Shaping a nanobody against a bacterial MpsC domain protein

The starting design is a nanobody that rests against the end of a helix and the neighbouring loops of its target, a bacterial Na+-translocating membrane potential-generating system MpsC domain-containing protein.

Target sequence: MKHRQHKQENVPASPTKGELEARISDLVVRFEREYMGRGPEEIRTYLIDDMVFIRLKKVLTPAEHHLSKIKEGSRLVKQTRLHLLESGKTFLEKIVRETLGRKVISMHTDISTKTGDRVIILTTDSPVVGVQFDSRV

Starting design: QVQLVESGGGLVQPGRSLRLSCAASGYDISSDALAWYRQAPGKQRELVASINTEGWAQYADSVKGRFTISRDNGKNTVYLQMNSLKPEDTAVYYCNVMTPDYWGQGTQVTVSS

Modelled complex:
């Protein structure tokens, strides 16, 4: 373990890019578990220029897969996904705001029915590369 | 109604310091991320510094090491301490509550020899 969470004990330390990416991934997995009953098999977050790029593997629940195969089940899955999209957008914007100090200006997302993978790209009002949490002066 | 009022701007020589304040009224800032933006003539508004609810501050590369953002939730106020000012820092400075997206009217900072 590198150090304690008390960054201001002596000299404030800036989180690394990897620490920021990991924190975003953890928060997104928590959201997925809360609203879908399970997290993805794997998640990766990348900070690239003015983008937050999130890849989630195998996000469809067994229940969603089963329901989509029956007559009225497709409508229920669509309603659930609509609520997820609404909640996920606001939640993802908050994660970026609180983790990176950036406003989200657009969100782009798609899911592959062949792989079950989802991609989420959030663009920001300022570059996310080079984010520093150093308040020492 | 919500108001954000910046103060502390002015004309200063290079290498000097200024402290900007932004007092909010009609809104409690304690649960929101806060920021300072600036806009020079003919340029787009740019993020200068932000601070989240946990007190994590972030800075544009052009100001890191020189500027410090802070918040005093008890006074409903956000600050920007600007040290070692350069002519490039000349701009109108705006405070911002990120959610909801409220803006002040701005305060002019001019750094000129």
């Amino acid at each position: 373990m590198k150090h304690r969470q008390h960054k201001q004990e002596n000299v404030p330390a800036s989180p690394t890019k990897g620490e920021l990416e990991a924190r975003i991934s953890d928060l997104v997995v928590r959201f997925e578990r809360e609203y879908m009953g399970r997290g993805p098999e794997e998640i990766r977050t990348y900070l690239i220029d003015d983008m937050v790029f999130i890849r989630l593997k195998k996000v469809l629940t067994p229940a969603e897969h089963h329901l989509s195969k029956i007559k009225e089940g497709s409508r229920l899955v669509k309603q659930t996904r609509l609520h997820l999209l609404e909640s996920g957008k606001t939640f993802l914007e908050k994660i970026v705001r609180e983790t990176l100090g950036r406003k989200v200006i657009s969100m782009h997302t798609d899911i592959s029915t062949k792989t079950g993978d989802r991609v989420i790209i959030l663009t920001t009002d300022s570059p996310v590369v080079g984010v520093q949490f150093d308040s020492r002066v | 109604q919500v108001q954000l009022v910046e103060s502390g701007g002015g004309l200063v020589q290079p290498g000097r310091s200024l402290r900007l304040s932004c007092a909010a009224s009609g809104y409690d800032i304690s649960s929101d991320a806060l920021a300072w933006y600036r806009q020079a003539p003919g340029k787009q508004r740019e993020l200068v510094a932000s601070i989240n609810t946990e007190g994590w501050a972030q800075y544009a590369d052009s100001v890191k090491g020189r500027f410090t953002i802070s918040r005093d939730n008890g006074k409903n106020t956000v600050y920007l301490q600007m040290n070692s000012l350069k002519p490039e820092d000349t701009a109108v400075y705006y405070c911002n509550v990120m959610t909801p997206d409220y803006w002040g009217q701005g305060t002019q900072v001019t750094v000129s020899s």

Residues are numbered sequentially along each chain, without an antibody numbering scheme. The nanobody's second binding loop, CDR2, meets target R23, E98, G101, R102 and the stretch from Q132 to D134. Its CDR3 faces target R97 and K103, while framework residues Y37 and L47 reach target D125 and S126, among others. Every structure and binding outcome here is predicted, and none has been measured. Each round makes one mutation in the working design, the best nanobody so far.

Problem 1. What does S to G at position 50, in CDR2, do?

Solution. Computed binding goes down, so serine stays. S50 hydrogen-bonds to the backbone of target G101, and the glycine variant cannot be placed with confidence. Losing the hydroxyl that makes this bond is a likely cause.

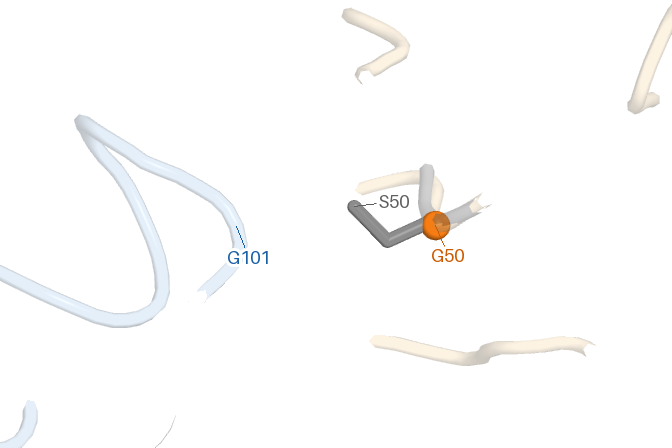
S to G at position 50, laid onto the earlier pose beside target G101, with the old residue gray, the new one orange and the target blue. These views use one predicted model apiece and draw its polar contacts as dashes; some don't hold up in repeat predictions, and the text doesn't count them.

Problem 2. How does D to H at position 101, in CDR3, fare?

Solution. It is predicted to weaken binding greatly and is dropped. Binder D101 forms a salt bridge with target K103, whereas histidine yields no reliable pose. Its mostly neutral ring may be a poor partner for the lysine.

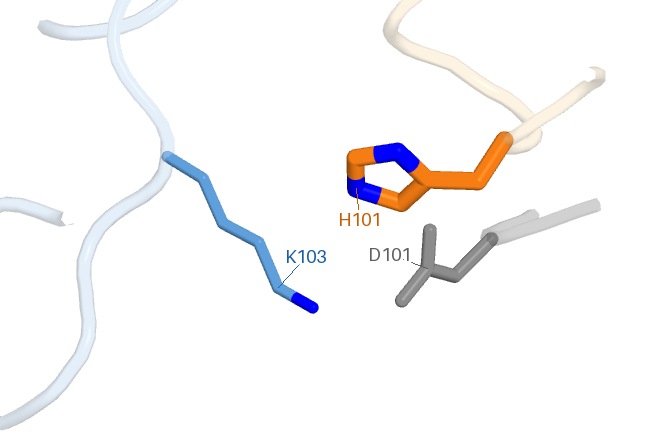
D to H at position 101, with target K103.

Problem 3. What follows from Q to R at position 58, in CDR2?

Solution. Computed binding falls sharply, and glutamine remains. Q58 hydrogen-bonds to target R102 and lies against Q132 and F133. The variant's placement is uncertain, but a new positive charge near target R102 would plausibly be repelled.

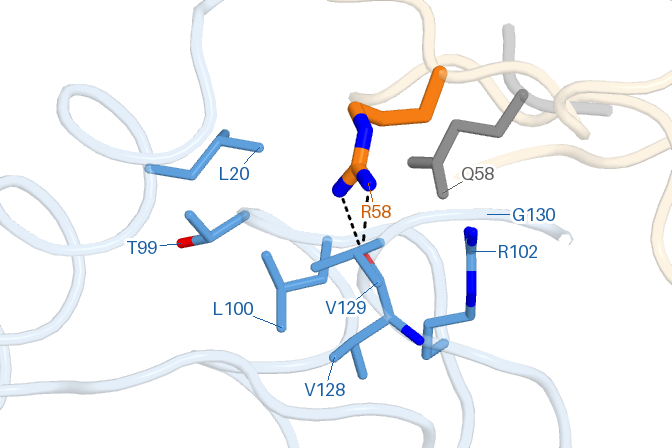
Q to R at position 58, with target residues including L100 and R102.

Problem 4. What happens with W to Q at position 56, in CDR2?

Solution. Predicted binding is much weaker, so the mutation is discarded. W56 rests against target R23 and F133, and no dependable pose emerges without it. Glutamine probably cannot replace the broad, flat surface that tryptophan offers these side chains.

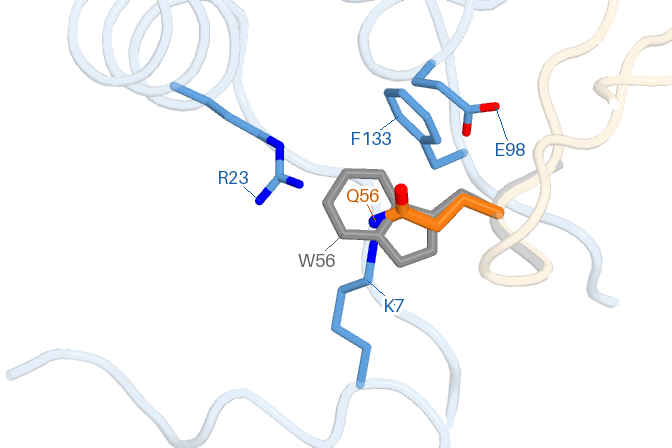
W to Q at position 56, laid onto the earlier pose, with target K7, R23, E98 and F133.

Problem 5. What is the effect of Y to E at position 59, in CDR2?

Solution. Computed binding hardly moves, and the working design keeps tyrosine. Y59 leans on target D134, while glutamate finds no lasting partner. That contact apparently contributes little.

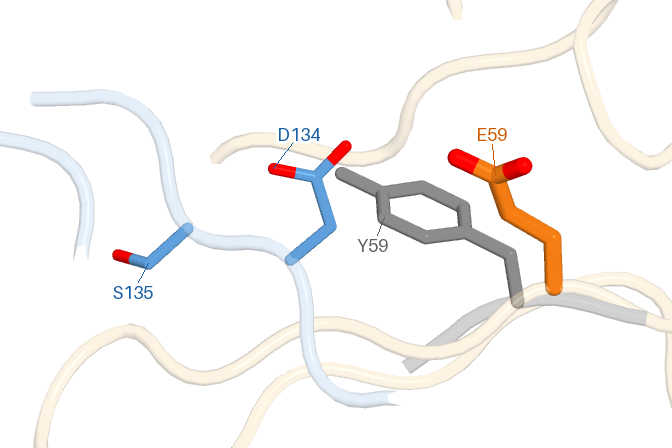
Y to E at position 59, with target D134 and S135.

Problem 6. How does T to D at position 99, in CDR3, fare?

Solution. Computed binding goes up, and D99 enters the working design. Threonine touches target R97 and hydrogen-bonds to it. Aspartate keeps the contact and forms a salt bridge, a pairing of opposite charges that likely explains the gain. Next door, binder M98 trades its contact with target R97 for one with R102.

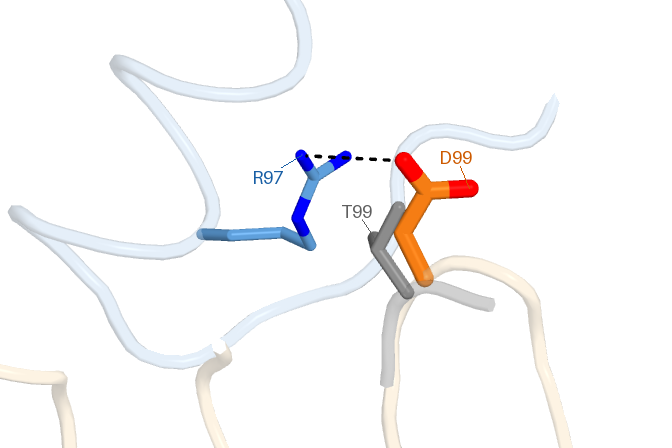
T to D at position 99, with target R97.

Problem 7. What does D to Y at position 101 do?

Solution. A large drop in computed binding rules it out. In place of the salt bridge to target K103, there is no trustworthy arrangement to inspect. As with histidine, a ring seems ill suited to this spot.

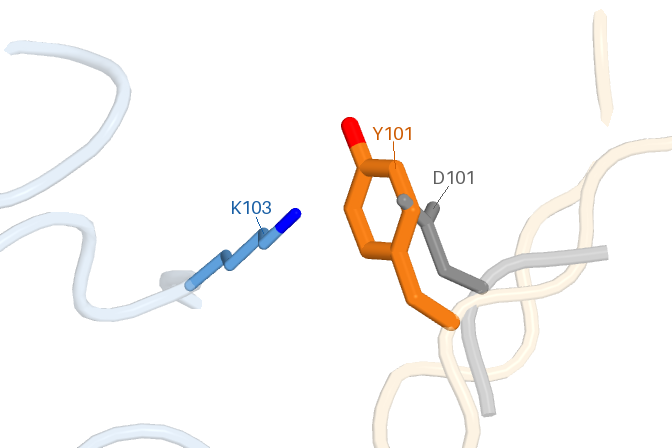
D to Y at position 101, with target K103.

Problem 8. What happens with A to V at position 33, in CDR1?

Solution. The mutation is predicted to strengthen binding and is carried forward. Alanine only grazes target E98, while valine sits against both R97 and E98, suggesting that its extra methyl groups fill a small gap. The pose also shifts, and binder Q58 regains a hydrogen bond to target R102, so the benefit may not be wholly local.

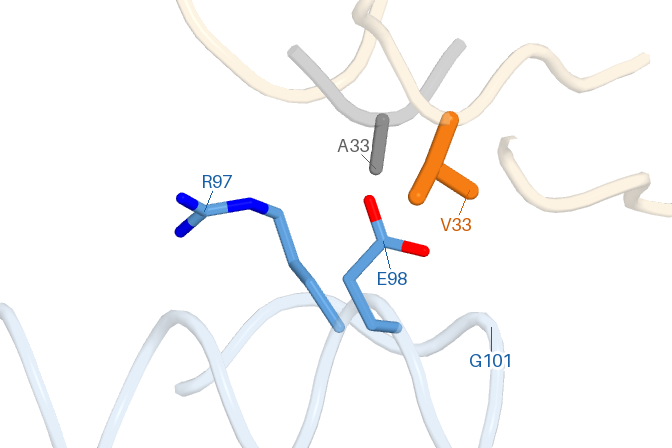
A to V at position 33, with target R97, E98 and G101.

Problem 9. What follows from N to W at position 96, in CDR3?

Solution. Computed binding goes down steeply, and asparagine is retained. N96 hydrogen-bonds to target K103, and the tryptophan variant has no convincing placement. The large ring lacks asparagine's accepting oxygen and may also crowd the lysine.

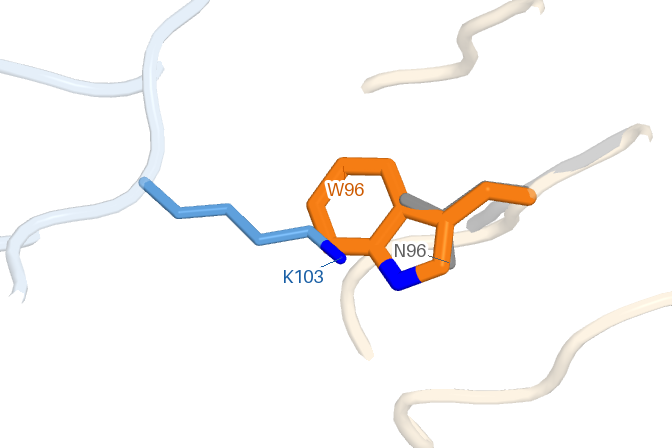
N to W at position 96, laid onto the earlier pose, with target K103.

Problem 10. What is the effect of A to R at position 57, in CDR2?

Solution. Predicted binding is about level, so alanine stays. A57 shares a backbone-to-backbone hydrogen bond with target D134. With arginine the pose shifts, the new residue just brushes target V11, P12 and S14, and binder Q58 loses its hydrogen bonds to target L100 and R102. The contacts do not explain why these losses cost so little.

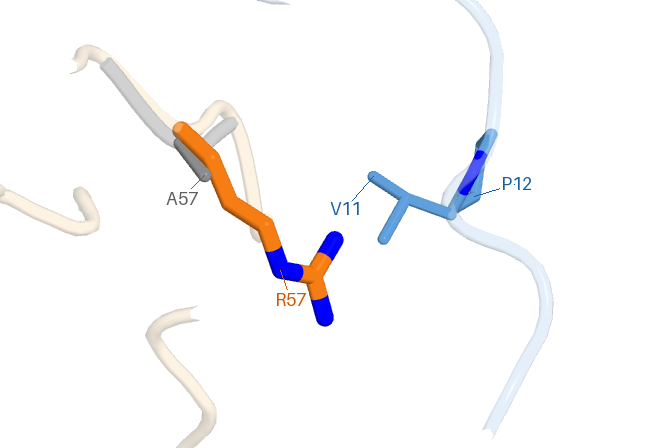
A to R at position 57, with the old binder laid onto the new pose beside target V11 and P12.

Problem 11. How does D to F at position 99 fare?

Solution. It is predicted to weaken binding severely, and aspartate holds its place. D99 makes a salt bridge with target R97, while the phenylalanine variant cannot be positioned reliably. Threonine and aspartate both offer the arginine an oxygen on a short side chain, which may be what this site needs.

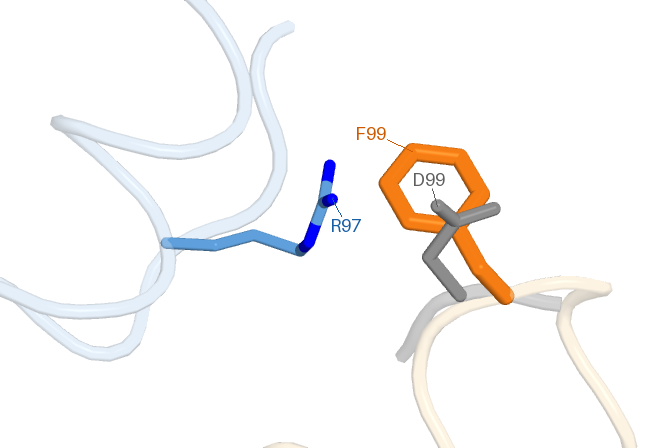
D to F at position 99, laid onto the earlier pose, with target R97.

Problem 12. What does Q to F at position 58 do?

Solution. Computed binding rises, and the working design takes on F58. Glutamine hydrogen-bonds to target R102 and the L100 backbone, and touches L100, V131 and F133. Phenylalanine gives up those bonds and settles against target T99, L100, G101 and V131. Covering this largely nonpolar patch seems worth more than the polar bonds, which also fits arginine's poor showing here.

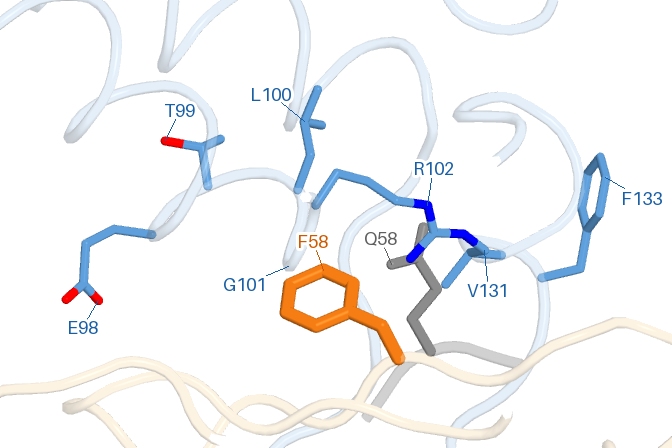
Q to F at position 58, with target residues including T99, L100, G101 and V131.

Problem 13. What happens with N to Y at position 52, in CDR2?

Solution. Predicted binding is far weaker, and the mutation is set aside. N52 lies against target E98 and hydrogen-bonds to its backbone, whereas tyrosine leaves the pose in doubt. It is probably too long to work so close to the target's main chain.

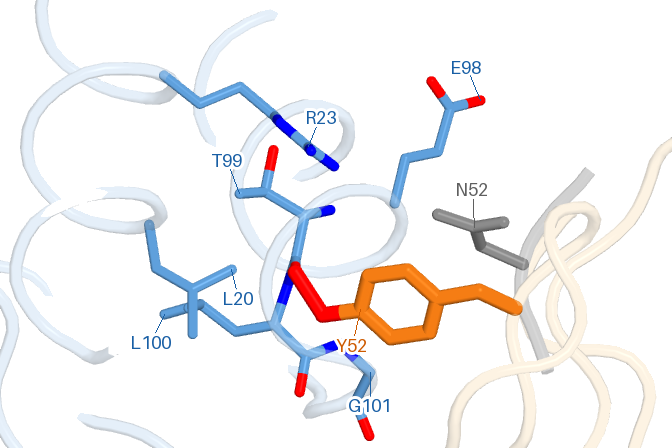
N to Y at position 52, with target residues including R23, E98 and T99.

Problem 14. What follows from S to D at position 50?

Solution. Computed binding goes down a long way, so serine remains. S50 both touches target G101 and bonds to its backbone, and aspartate gives no credible pose. Burying a charge there may cost more than simply removing the hydroxyl, which would explain why glycine does less harm.

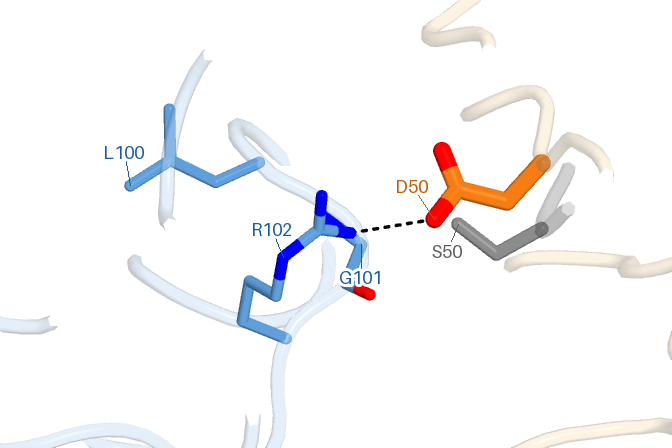
S to D at position 50, with target L100, G101 and R102.

Problem 15. What is the effect of D to Q at position 101?

Solution. Computed binding is essentially unchanged, and the working design keeps aspartate. The salt bridge to target K103 becomes a hydrogen bond, and binder N96 loses its own bond to that lysine. A negative charge therefore appears optional. Histidine and tyrosine more likely suffer from their rigid rings than from lack of charge alone.

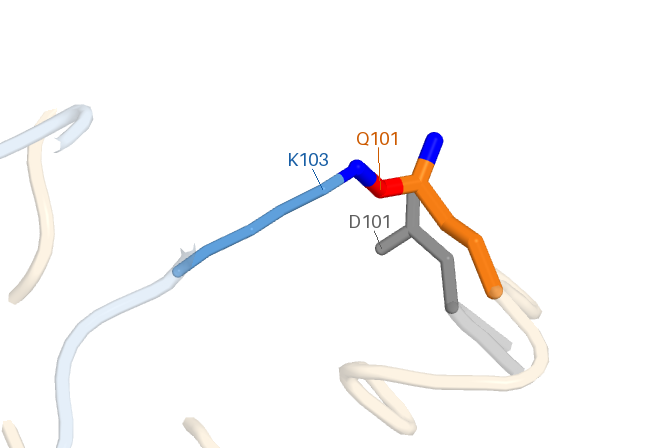
D to Q at position 101, with target K103.

Problem 16. How does V to M at position 33 fare?

Solution. The mutation is predicted to weaken binding and is not kept. Valine sits against target R97 and E98, but methionine reaches to G101 instead, and binder S50 and M98 lose their packing against that glycine. The longer side chain seems to intrude on its neighbours.

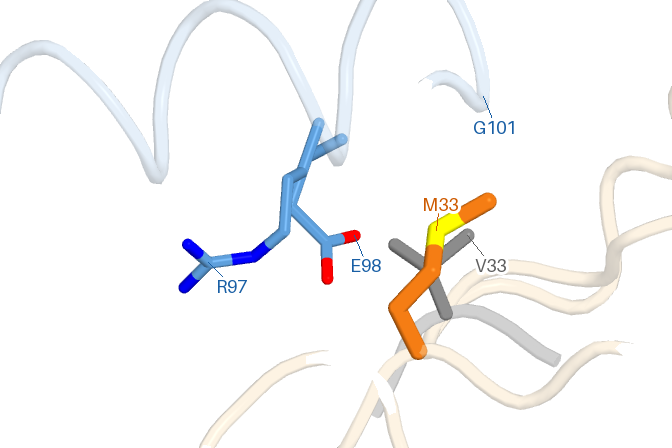
V to M at position 33, with target R97, E98 and G101.

Problem 17. What does A to V at position 57 do?

Solution. Computed binding holds about steady, and alanine stays. In the current working design, A57 only skims target S14 and D134. Valine hydrogen-bonds to target S14 through its backbone, with no evident benefit. Taken with the arginine result, this suggests a tolerant position.

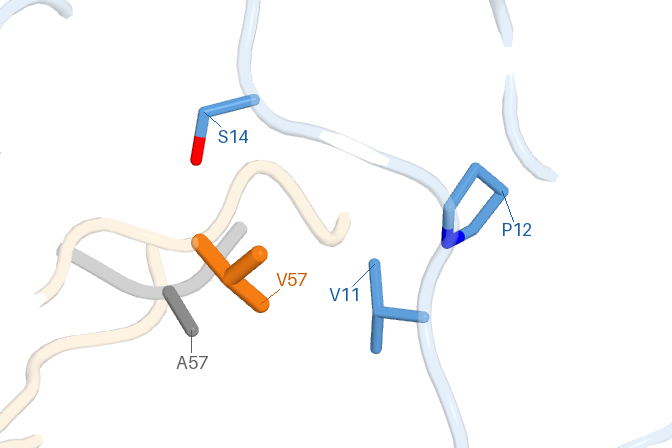
A to V at position 57, with target V11, P12 and S14.

The best design overall carries A to V at position 33, Q to F at position 58 and T to D at position 99. Its computed binding is far better than that of the starting design, and its interface is predicted with moderate confidence.

Final design: QVQLVESGGGLVQPGRSLRLSCAASGYDISSDVLAWYRQAPGKQRELVASINTEGWAFYADSVKGRFTISRDNGKNTVYLQMNSLKPEDTAVYYCNVMDPDYWGQGTQVTVSS

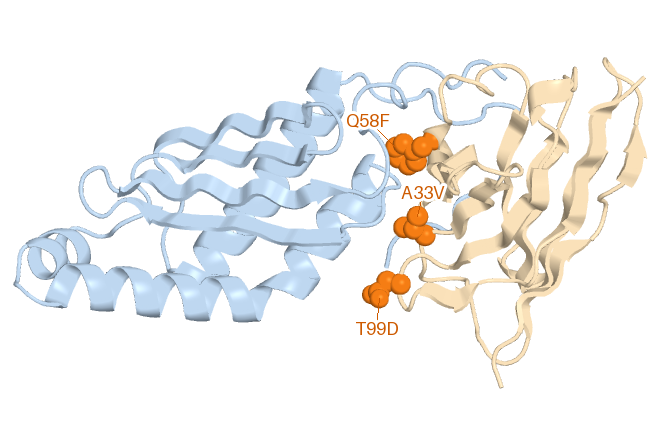
The whole final complex, with the target pale blue, the binder pale orange and the side chains that differ from the start as orange spheres.

The predictions favor a binder built around the target stretch from R97 to K103. Its positively charged ends are best met by oxygen-bearing side chains in CDR3: aspartate at position 99 for target R97, and asparagine at 96 with aspartate or glutamine at 101 for target K103. Small polar residues, binder S50 and N52, suit the exposed backbone of target G101 and E98.

Around these bonds, the predictions favor nonpolar side chains of matching size: valine at 33 against the helix, phenylalanine at 58 over target L100 and V131, and tryptophan at 56 against target P15, L20 and R23. Binder Y37, L47, T53, E54 and M98 also make contacts but remain untested, while positions 57 and 59 seem to matter little. The changes to avoid are rings at binder positions 52, 96, 99 and 101, glycine or a negative charge at 50, a positive charge at 58, a long side chain at 33, and loss of the tryptophan at 56.